# Fitting a nanobody to a DUF4258 domain

The surface this nanobody covers on a DUF4258 domain-containing protein has three parts: a helix that mixes charged and hydrophobic side chains, a largely hydrophobic patch of strands, and an adjoining loop.

Target sequence: MKGRESDVKSALESPDEVRQSKTDGAVLLFYKVEALKRWVCAVTKRSDGEGFLITAYPTDAIKEGIKIWPK

Starting nanobody: QVQLVETGGGLVQAGGSLRLSCVASGGTGSLFIMGWFRQAPGKERDFVAGIFIGVGITYYQDSVKGRFTISRDNAKNTVYLQMNSLKPEDTAVYYCKALYFSSSRGGFFYNVWGRGTLVTVSS

The two are predicted to dock like this:
């Protein structure tokens, strides 16, 4: 997502949905709607000593993890 | 840019409590995630607790759940770690870490660490 940092910022500030990775419970995925059937996904790892933000990418589906927010 | 300063460390007896503070200052960026890590002598730095600023989600290492509470005062740009029921194995240097965004540095996300504060829990 280089050059799209404002989209990543928006996903972290006000996501539409947050999911916890099924394969690594320290990983959260922050989804933000960009357009019809399009999201930005910001991937974070809270237990990673090197950084909180791992990667970010556009996606056409919310495929990963267990929804933990909202609610 | 953003600087983190931890305070509140000290010597405490087992079963006691301490509250650590991490004050963020000096930057024009927005903070997105803040957290606490700790490093005991001879060990690697390990995650303790974190908070996601926008949604307020908090997370804890299993060994501290129910004993430690992370919280934030947005007005003071400060994150707290309330540590209760302290055990000798909680002895470590505690570091604050933040993820921030700086438009003045080309619009990138940055990780920043504090200098640490020592917590010693005696039996």
């Amino acid at each position: 997502m280089k050059g799209r940092e404002s989209d990543v910022k928006s996903a972290l500030e006000s996501p539409d949905e947050v999911r916890q990775s099924k394969t690594d419970g320290a990983v959260l995925l922050f989804y933000k709607v960009e357009a019809l059937k399009r999201w930005v996904c910001a991937v974070t790892k809270r237990s990673d000593g090197e950084g909180f933000l791992i990667t970010a990418y556009p996606t056409d589906a919310i495929k990963e993890g267990i929804k933990i927010w909202p609610k | 840019q953003v600087q983190l300063v931890e305070t509140g460390g000290g010597l405490v007896q087992a079963g006691g409590s301490l509250r650590l503070s991490c004050v963020a200052s000096g930057g024009t960026g927005s903070l997105f995630i803040m957290g606490w890590f700790r490093q005991a002598p001879g060990k690697e730095r390990d995650f303790v607790a974190g908070i996601f600023i926008g949604v307020g989600i908090t997370y804890y290492q299993d060994s501290v759940k129910g004993r430690f509470t992370i919280s934030r005062d947005n007005a003071k740009n400060t994150v707290y770690l309330q540590m209760n029921s302290l055990k000798p194995e909680d002895t470590a240097v505690y570091y604050c870490k933040a993820l921030y965004f700086s438009s003045s540095r080309g619009g990138f996300f940055y990780n920043v660490w504090g200098r640490g504060t020592l917590v010693t829990v005696s039996s």

All structures and binding effects here are computed, and none has been measured. Residues are numbered sequentially along each chain, without an antibody scheme, and both chains start with a Phe52. Each mutant is compared with the baseline, the best design up to that point.

## The strand patch and its neighbors

What do I57V/Y59H/F108Y do to the starting design?

Prediction: The mutant underperforms in silico and cannot be placed reliably on the target. In the baseline's CDR2, Ile57 rests against target Val18 and Trp69, and Tyr59 against target Arg46, while Phe108 in CDR3 only grazes the target. Smaller side chains may leave the CDR2 contacts underfilled, but no substitution is tested alone.

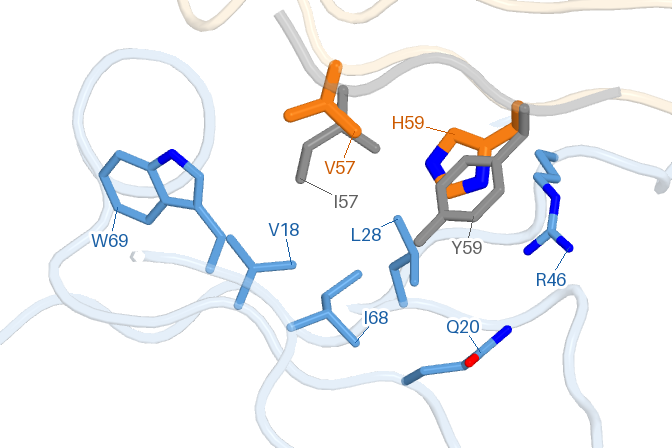
I57V/Y59H overlaid on the earlier pose near target Val18, Arg46 and Trp69, with old side chains gray, new ones orange and target residues blue. Only one of the repeated predictions is pictured each time, with dashes for its possible hydrogen bonds; the discussion ignores those that don't recur across predictions.

How does S30N/F52L/F109I fare?

Prediction: Predicted affinity falls, and the model finds no dependable pose. Binder Ser30 is peripheral, but binder Phe52 covers target Leu28, Phe30 and Thr44, and binder Phe109 lies along the helix from Glu5 to Leu12. Removing both rings at once plausibly costs too much packing.

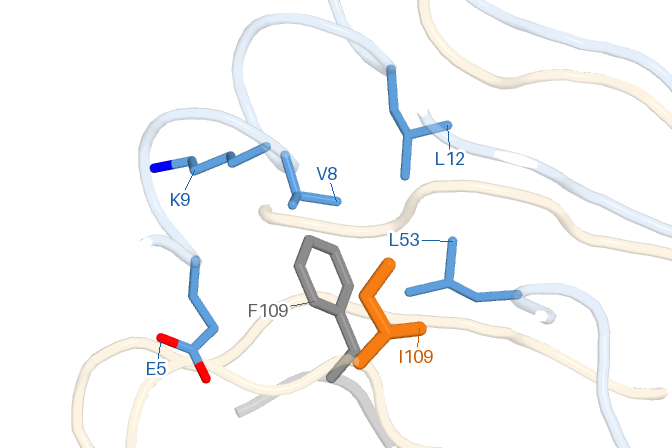
F109I overlaid on the earlier pose, with target Glu5, Val8, Lys9, Leu12 and Leu53.

What happens with G35F/Y59F?

Prediction: The mutant finishes about level with the baseline. Binder Phe59 still lies against target Arg46, suggesting that the hydroxyl is dispensable here. Binder Phe35 reaches target Gly49 and Glu50, and binder Lys97 gains a salt bridge to Glu50. However, the pose moves and binder Phe32 leaves target Lys9 and Glu13, so gains and losses may cancel.

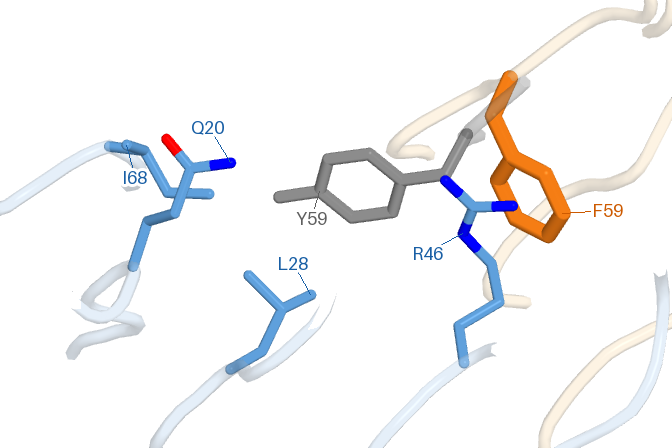
Y59F beside target Gln20, Leu28, Arg46 and Ile68.

## CDR3 along the target's loop and helix

What does N111D do by itself?

Prediction: It gives a poorer predicted binder, with no trustworthy pose. Binder Asn111 hydrogen-bonds to the backbone of target Phe52. Aspartate keeps the shape but adds a charge and cannot donate a hydrogen bond, which may be awkward near target Glu50 in this particular pose.

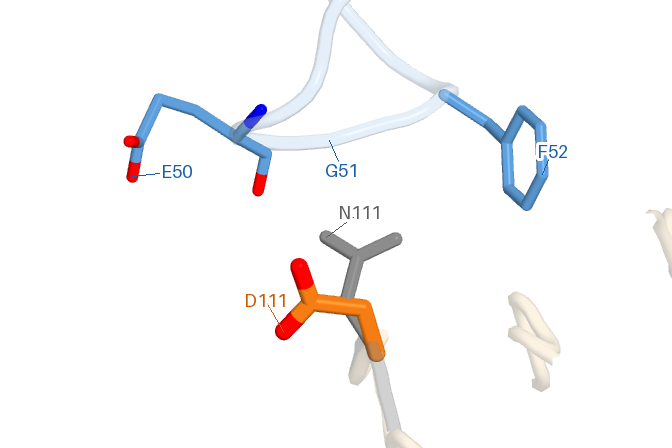
N111D overlaid on the earlier pose near target Glu50, Gly51 and Phe52.

And G107H?

Prediction: Predicted affinity is essentially unchanged. Binder Gly107 skims target Glu5, and the histidine finds no lasting partner. Binder Phe108 picks up Glu5, while binder Phe109 loses target Lys9 and binder Lys97 loses its hydrogen bond to target Glu50. The starting design remains the baseline.

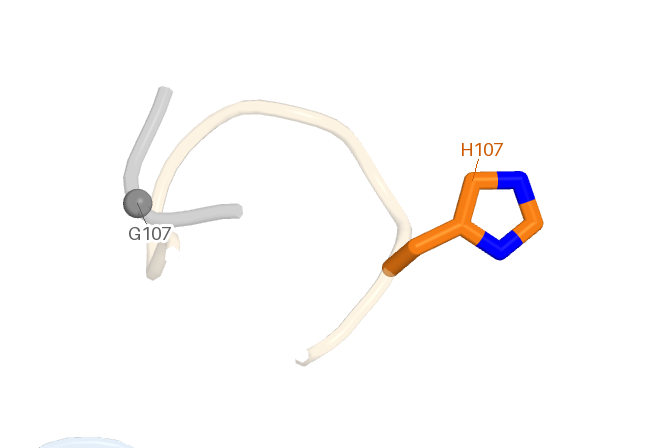
G107H, with the old binder overlaid on the new pose and no target residue near enough to draw.

Where do Y100L/F109L leave the design?

Prediction: The pair outperforms the start in silico and becomes the baseline. Binder position 100 makes no consistent contact before or after. At binder position 109, leucine gives up the ring's helix contacts and meets target Ile54. The nanobody resettles, bringing its framework Phe37 and Phe47 against target Glu50 and Gly49. The benefit may come from this new seating, and neither substitution can claim it alone.

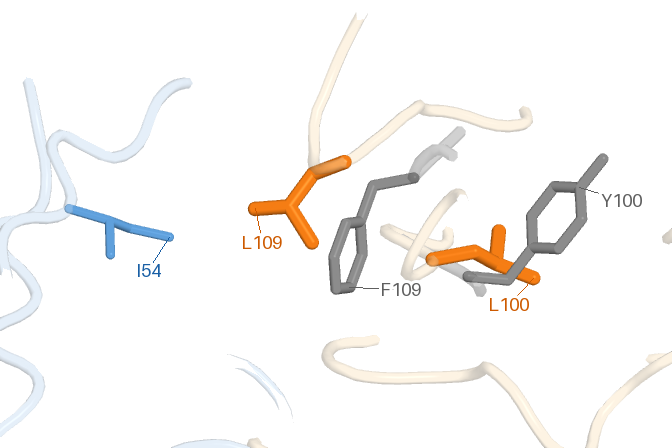
F109L/Y100L with target Ile54, the old binder overlaid on the new pose.

## The helix face and the center of the patch

What is the effect of F32L in CDR1?

Prediction: Predicted affinity rises, and Leu32 is carried forward. In the baseline, binder Phe32 reaches only target Leu12, whereas leucine also meets Lys9 and Glu13. The pose adjusts again, with binder Ile33 joining at Leu12 and binder Phe47 returning to target Arg46. Since this is a single substitution, it suggests that a compact aliphatic side chain fits the helix better than a rigid ring.

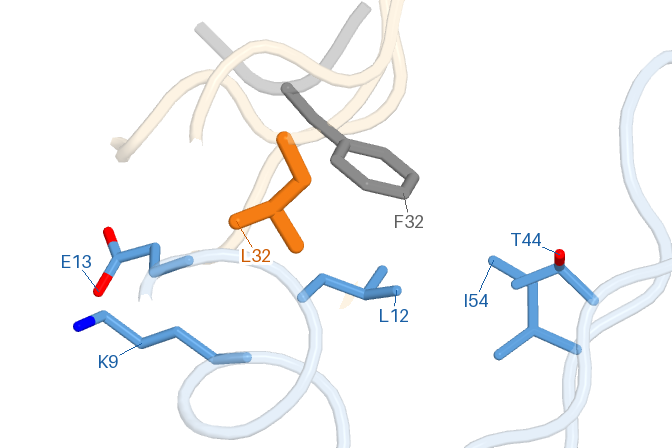
F32L with target Lys9, Leu12, Glu13, Thr44 and Ile54.

How does the design respond to F52L/I57Y/F101W?

Prediction: It comes out behind in the prediction. Binder Leu52 keeps target Leu12 and Phe30 but lets go of Leu28, Thr44 and Phe52. Binder Tyr57 trades target Ile68 for Phe30, and binder Trp101 touches the same helix residues as the phenylalanine it replaces. In the shifted pose, binder Leu32 also loses target Leu12. Thinner coverage of the strand patch is a likely contributor.

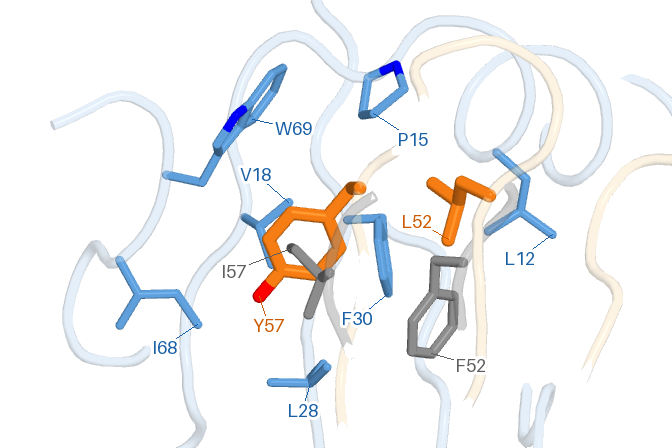
F52L/I57Y among target Leu12, Pro15, Val18, Leu28, Phe30, Ile68 and Trp69.

What about L32Q/F101Y/F108H?

Prediction: This mutant underperforms in silico. Binder Gln32 forms a hydrogen bond with target Glu13 but no longer contacts Leu12, while binder positions 101 and 108 keep their partners. An exposed hydrogen bond competes with water, so it may be poor compensation for the lost hydrophobic contact.

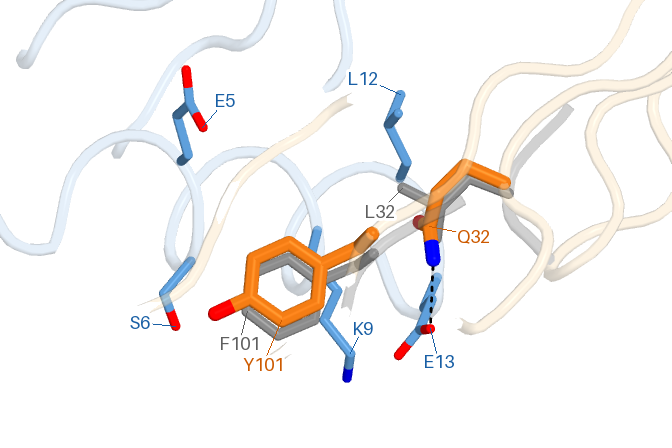
L32Q/F101Y along target Glu5, Ser6, Lys9, Leu12 and Glu13.

## CDR2 and the rim of the interface

What follows from F52V/V55A/Y59A?

Prediction: Predicted affinity falls sharply, and no convincing complex emerges. In the baseline, binder Phe52 fills the center of the patch, Val55 meets target Pro15 and Trp69, and Tyr59 leans on target Arg46 and hydrogen-bonds to the Gly25 backbone. Shrinking all three probably removes much of CDR2's grip.

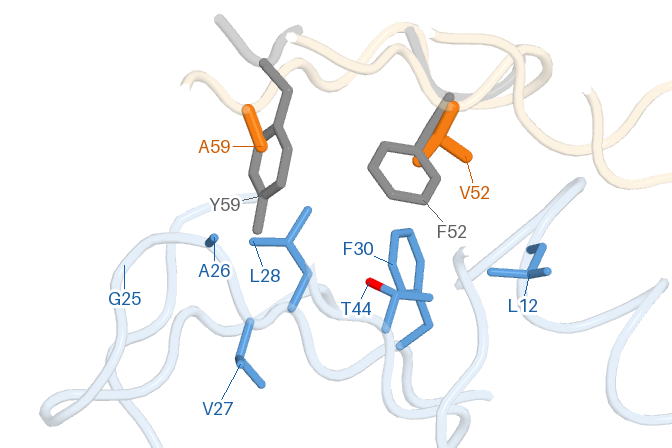
F52V/Y59A with target Leu12, Gly25, Ala26, Leu28, Phe30 and Thr44.

How does F52Y compare?

Prediction: It is about even with the baseline in silico and is not adopted. Binder Tyr52 stays on target Leu28, Phe30 and Thr44, and gains a hydrogen bond to Thr44. It loses target Leu12 and Phe52, and binder Tyr59 loses its bond to target Gly25. The site seems to accept a hydroxyl, with the threonine as its partner.

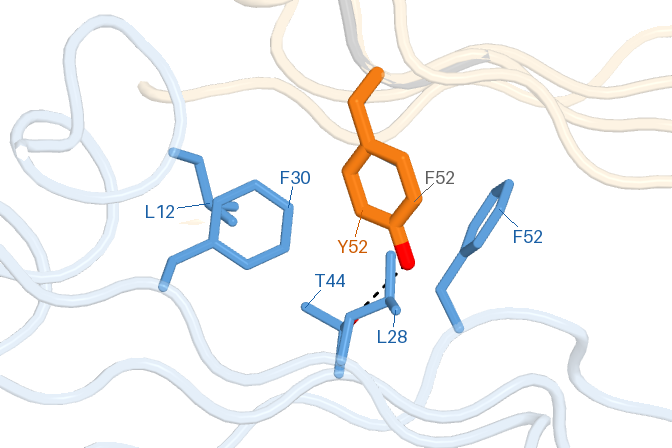
F52Y with target Leu12, Leu28, Phe30, Thr44 and Phe52.

What do G29S/F52Y/V55P do together?

Prediction: Predicted affinity holds steady. Binder Tyr52 again bonds to target Thr44, and binder position 29 stays clear of the interface. Binder Pro55 keeps valine's contacts with target Pro15 and Trp69, so another small nonpolar residue appears to serve there.

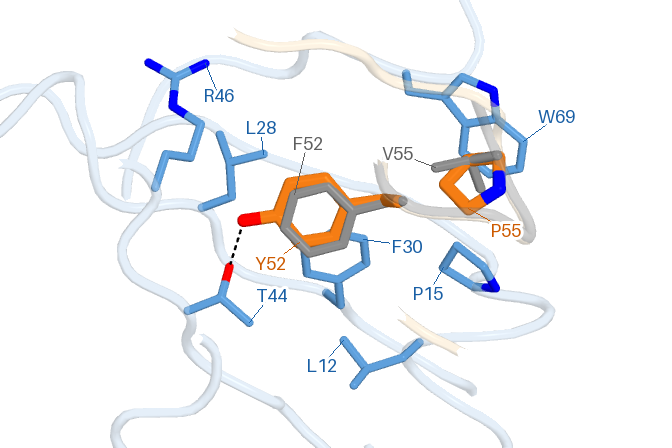
F52Y/V55P with target Pro15, Leu28, Phe30, Thr44 and Trp69.

How does F52W/I57P turn out?

Prediction: The result is a much poorer predicted binder, without a reliable pose. Tryptophan may be too bulky for the space binder Phe52 occupies over target Leu28 and Phe30. Proline may distort CDR2 where Ile57 meets target Val18, Ile68 and Trp69. Either could be responsible.

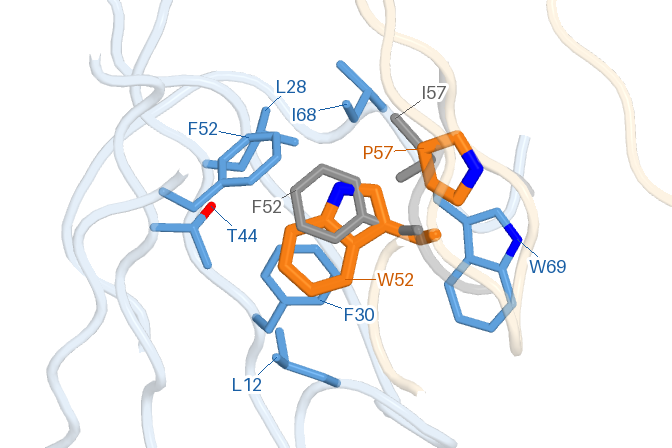
F52W/I57P overlaid on the earlier pose near target Leu28, Phe30, Thr44, Ile68 and Trp69.

What comes of S30D/F108K?

Prediction: The mutant neither gains nor loses appreciably in silico. Binder Asp30 makes a salt bridge with target Lys9 that serine could not, but it also sits near the like charge of Glu13, and the two effects may offset. Binder Lys108, like the phenylalanine before it, only brushes target Glu5.

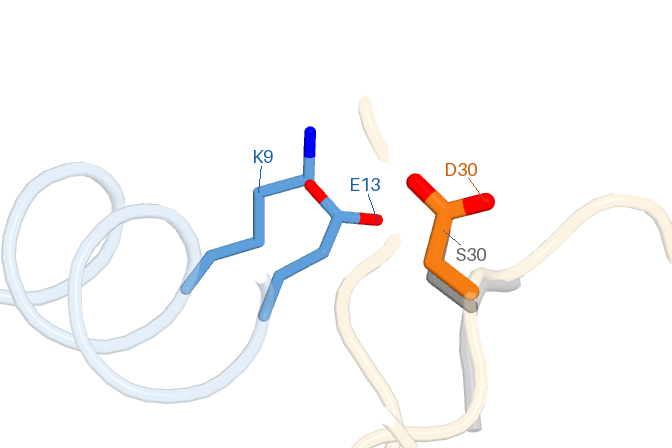
S30D beside target Lys9 and Glu13.

And I57S/L99M?

Prediction: The pair comes out far behind in the prediction, and its placement is uncertain. Binder Leu99 rests on target Ile54, and methionine is a fairly conservative replacement. Serine is the more drastic change, putting a small polar group where binder Ile57 covers target Val18, Ile68 and Trp69. That makes it the likelier cause, though it is not isolated.

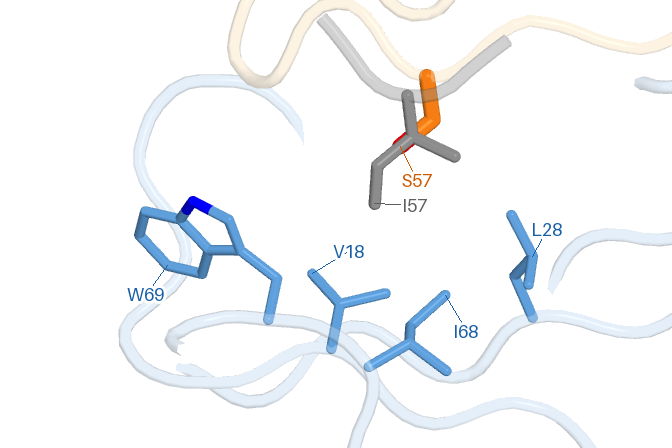
I57S with target Val18, Leu28, Ile68 and Trp69.

## CDR1 and the surrounding contacts

What does the combination M34A/F52Y/N111D do?

Prediction: It outperforms the baseline in silico, and all three substitutions are kept. Binder Tyr52 bonds to target Thr44. Binder Asp111, at a position that had drifted off the target, now meets Gly51 and hydrogen-bonds to the target's Phe52 backbone. Binder Ala34 makes only glancing contact, while binder Phe37 moves onto target Ser47 and Asp48.

F52Y alone was neutral, and N111D alone lowered predicted affinity in the starting design. The changed pose or the smaller residue 34 may let aspartate fit, so a substitution's value seems to depend on its surroundings.

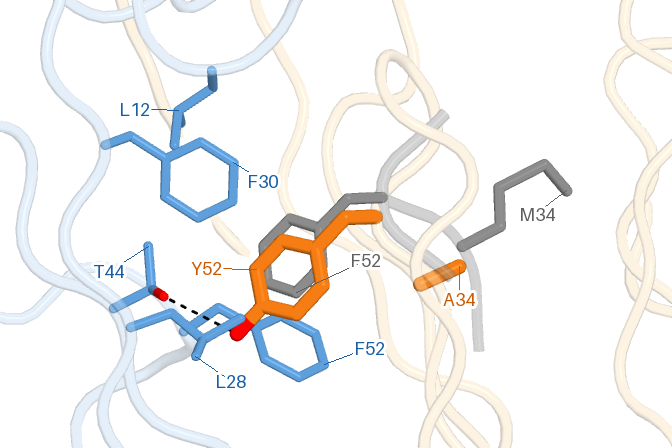
F52Y/M34A with target Leu12, Leu28, Phe30, Thr44 and Phe52.

What changes with S30R/L32V?

Prediction: This is a better predicted binder, and it becomes the baseline. Binder Val32 keeps target Leu12 while releasing Lys9 and Glu13, and binder Ile33 regains Leu12. Binder Arg30 has no persistent partner, and binder Phe101 and Leu109 lose side-chain packing against target Glu5. Closer cover of Leu12 may help, but the contacts do not fully explain the gain.

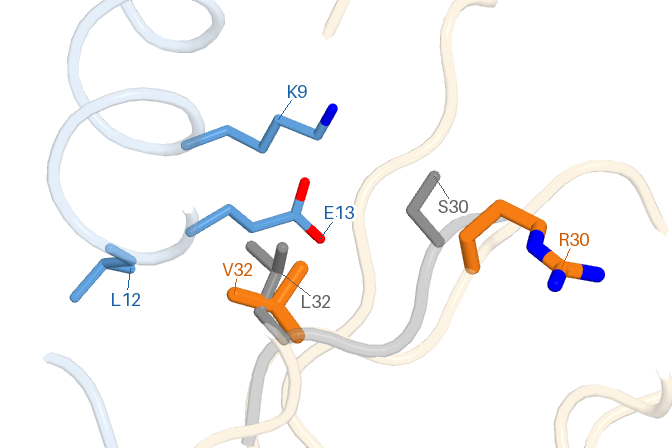
L32V/S30R near target Lys9, Leu12 and Glu13.

## What the target wants

The best design carries S30R/L32V/M34A/F52Y/Y100L/F109L/N111D. It comes out far ahead of the start in the prediction, with a confidently modelled interface.

Final nanobody: QVQLVETGGGLVQAGGSLRLSCVASGGTGRLVIAGWFRQAPGKERDFVAGIYIGVGITYYQDSVKGRFTISRDNAKNTVYLQMNSLKPEDTAVYYCKALLFSSSRGGFLYDVWGRGTLVTVSS

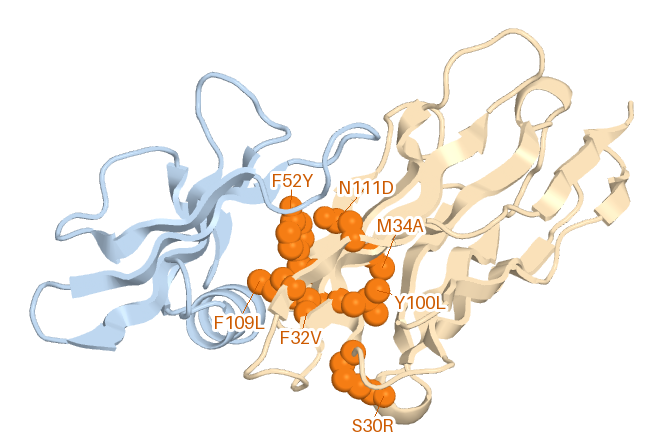
The final complex, with the target pale blue, the binder pale orange and side chains that differ from the start as orange spheres.

On the strand patch, the predictions favor phenylalanine or tyrosine at binder position 52, over target Leu28, Phe30 and Thr44. They also favor valine or proline at 55 against target Pro15 and Trp69, isoleucine at 57 against Val18 and Trp69, and a six-membered aromatic ring at 59 beside Arg46.

On the helix, they favor compact aliphatic residues at binder positions 32 and 33 covering target Leu12, with Phe101 against target Ser6 and Lys9, and Leu109 against Val8. Along the target's loop, binder Phe37, Phe47, Lys97 and Leu99 supply packing, while Lys97 and Asp111 hydrogen-bond to the backbone. That aspartate is favored only in the company of the other substitutions.

The changes to avoid are leucine, valine or tryptophan at binder position 52, replacing Ile57, and a polar residue at 32. Every mutant containing one of these is a poorer predicted binder, although each carries other substitutions too. New polar contacts at the rim bring no clear predicted gain, so the first priority is to keep the target's hydrophobic surface covered.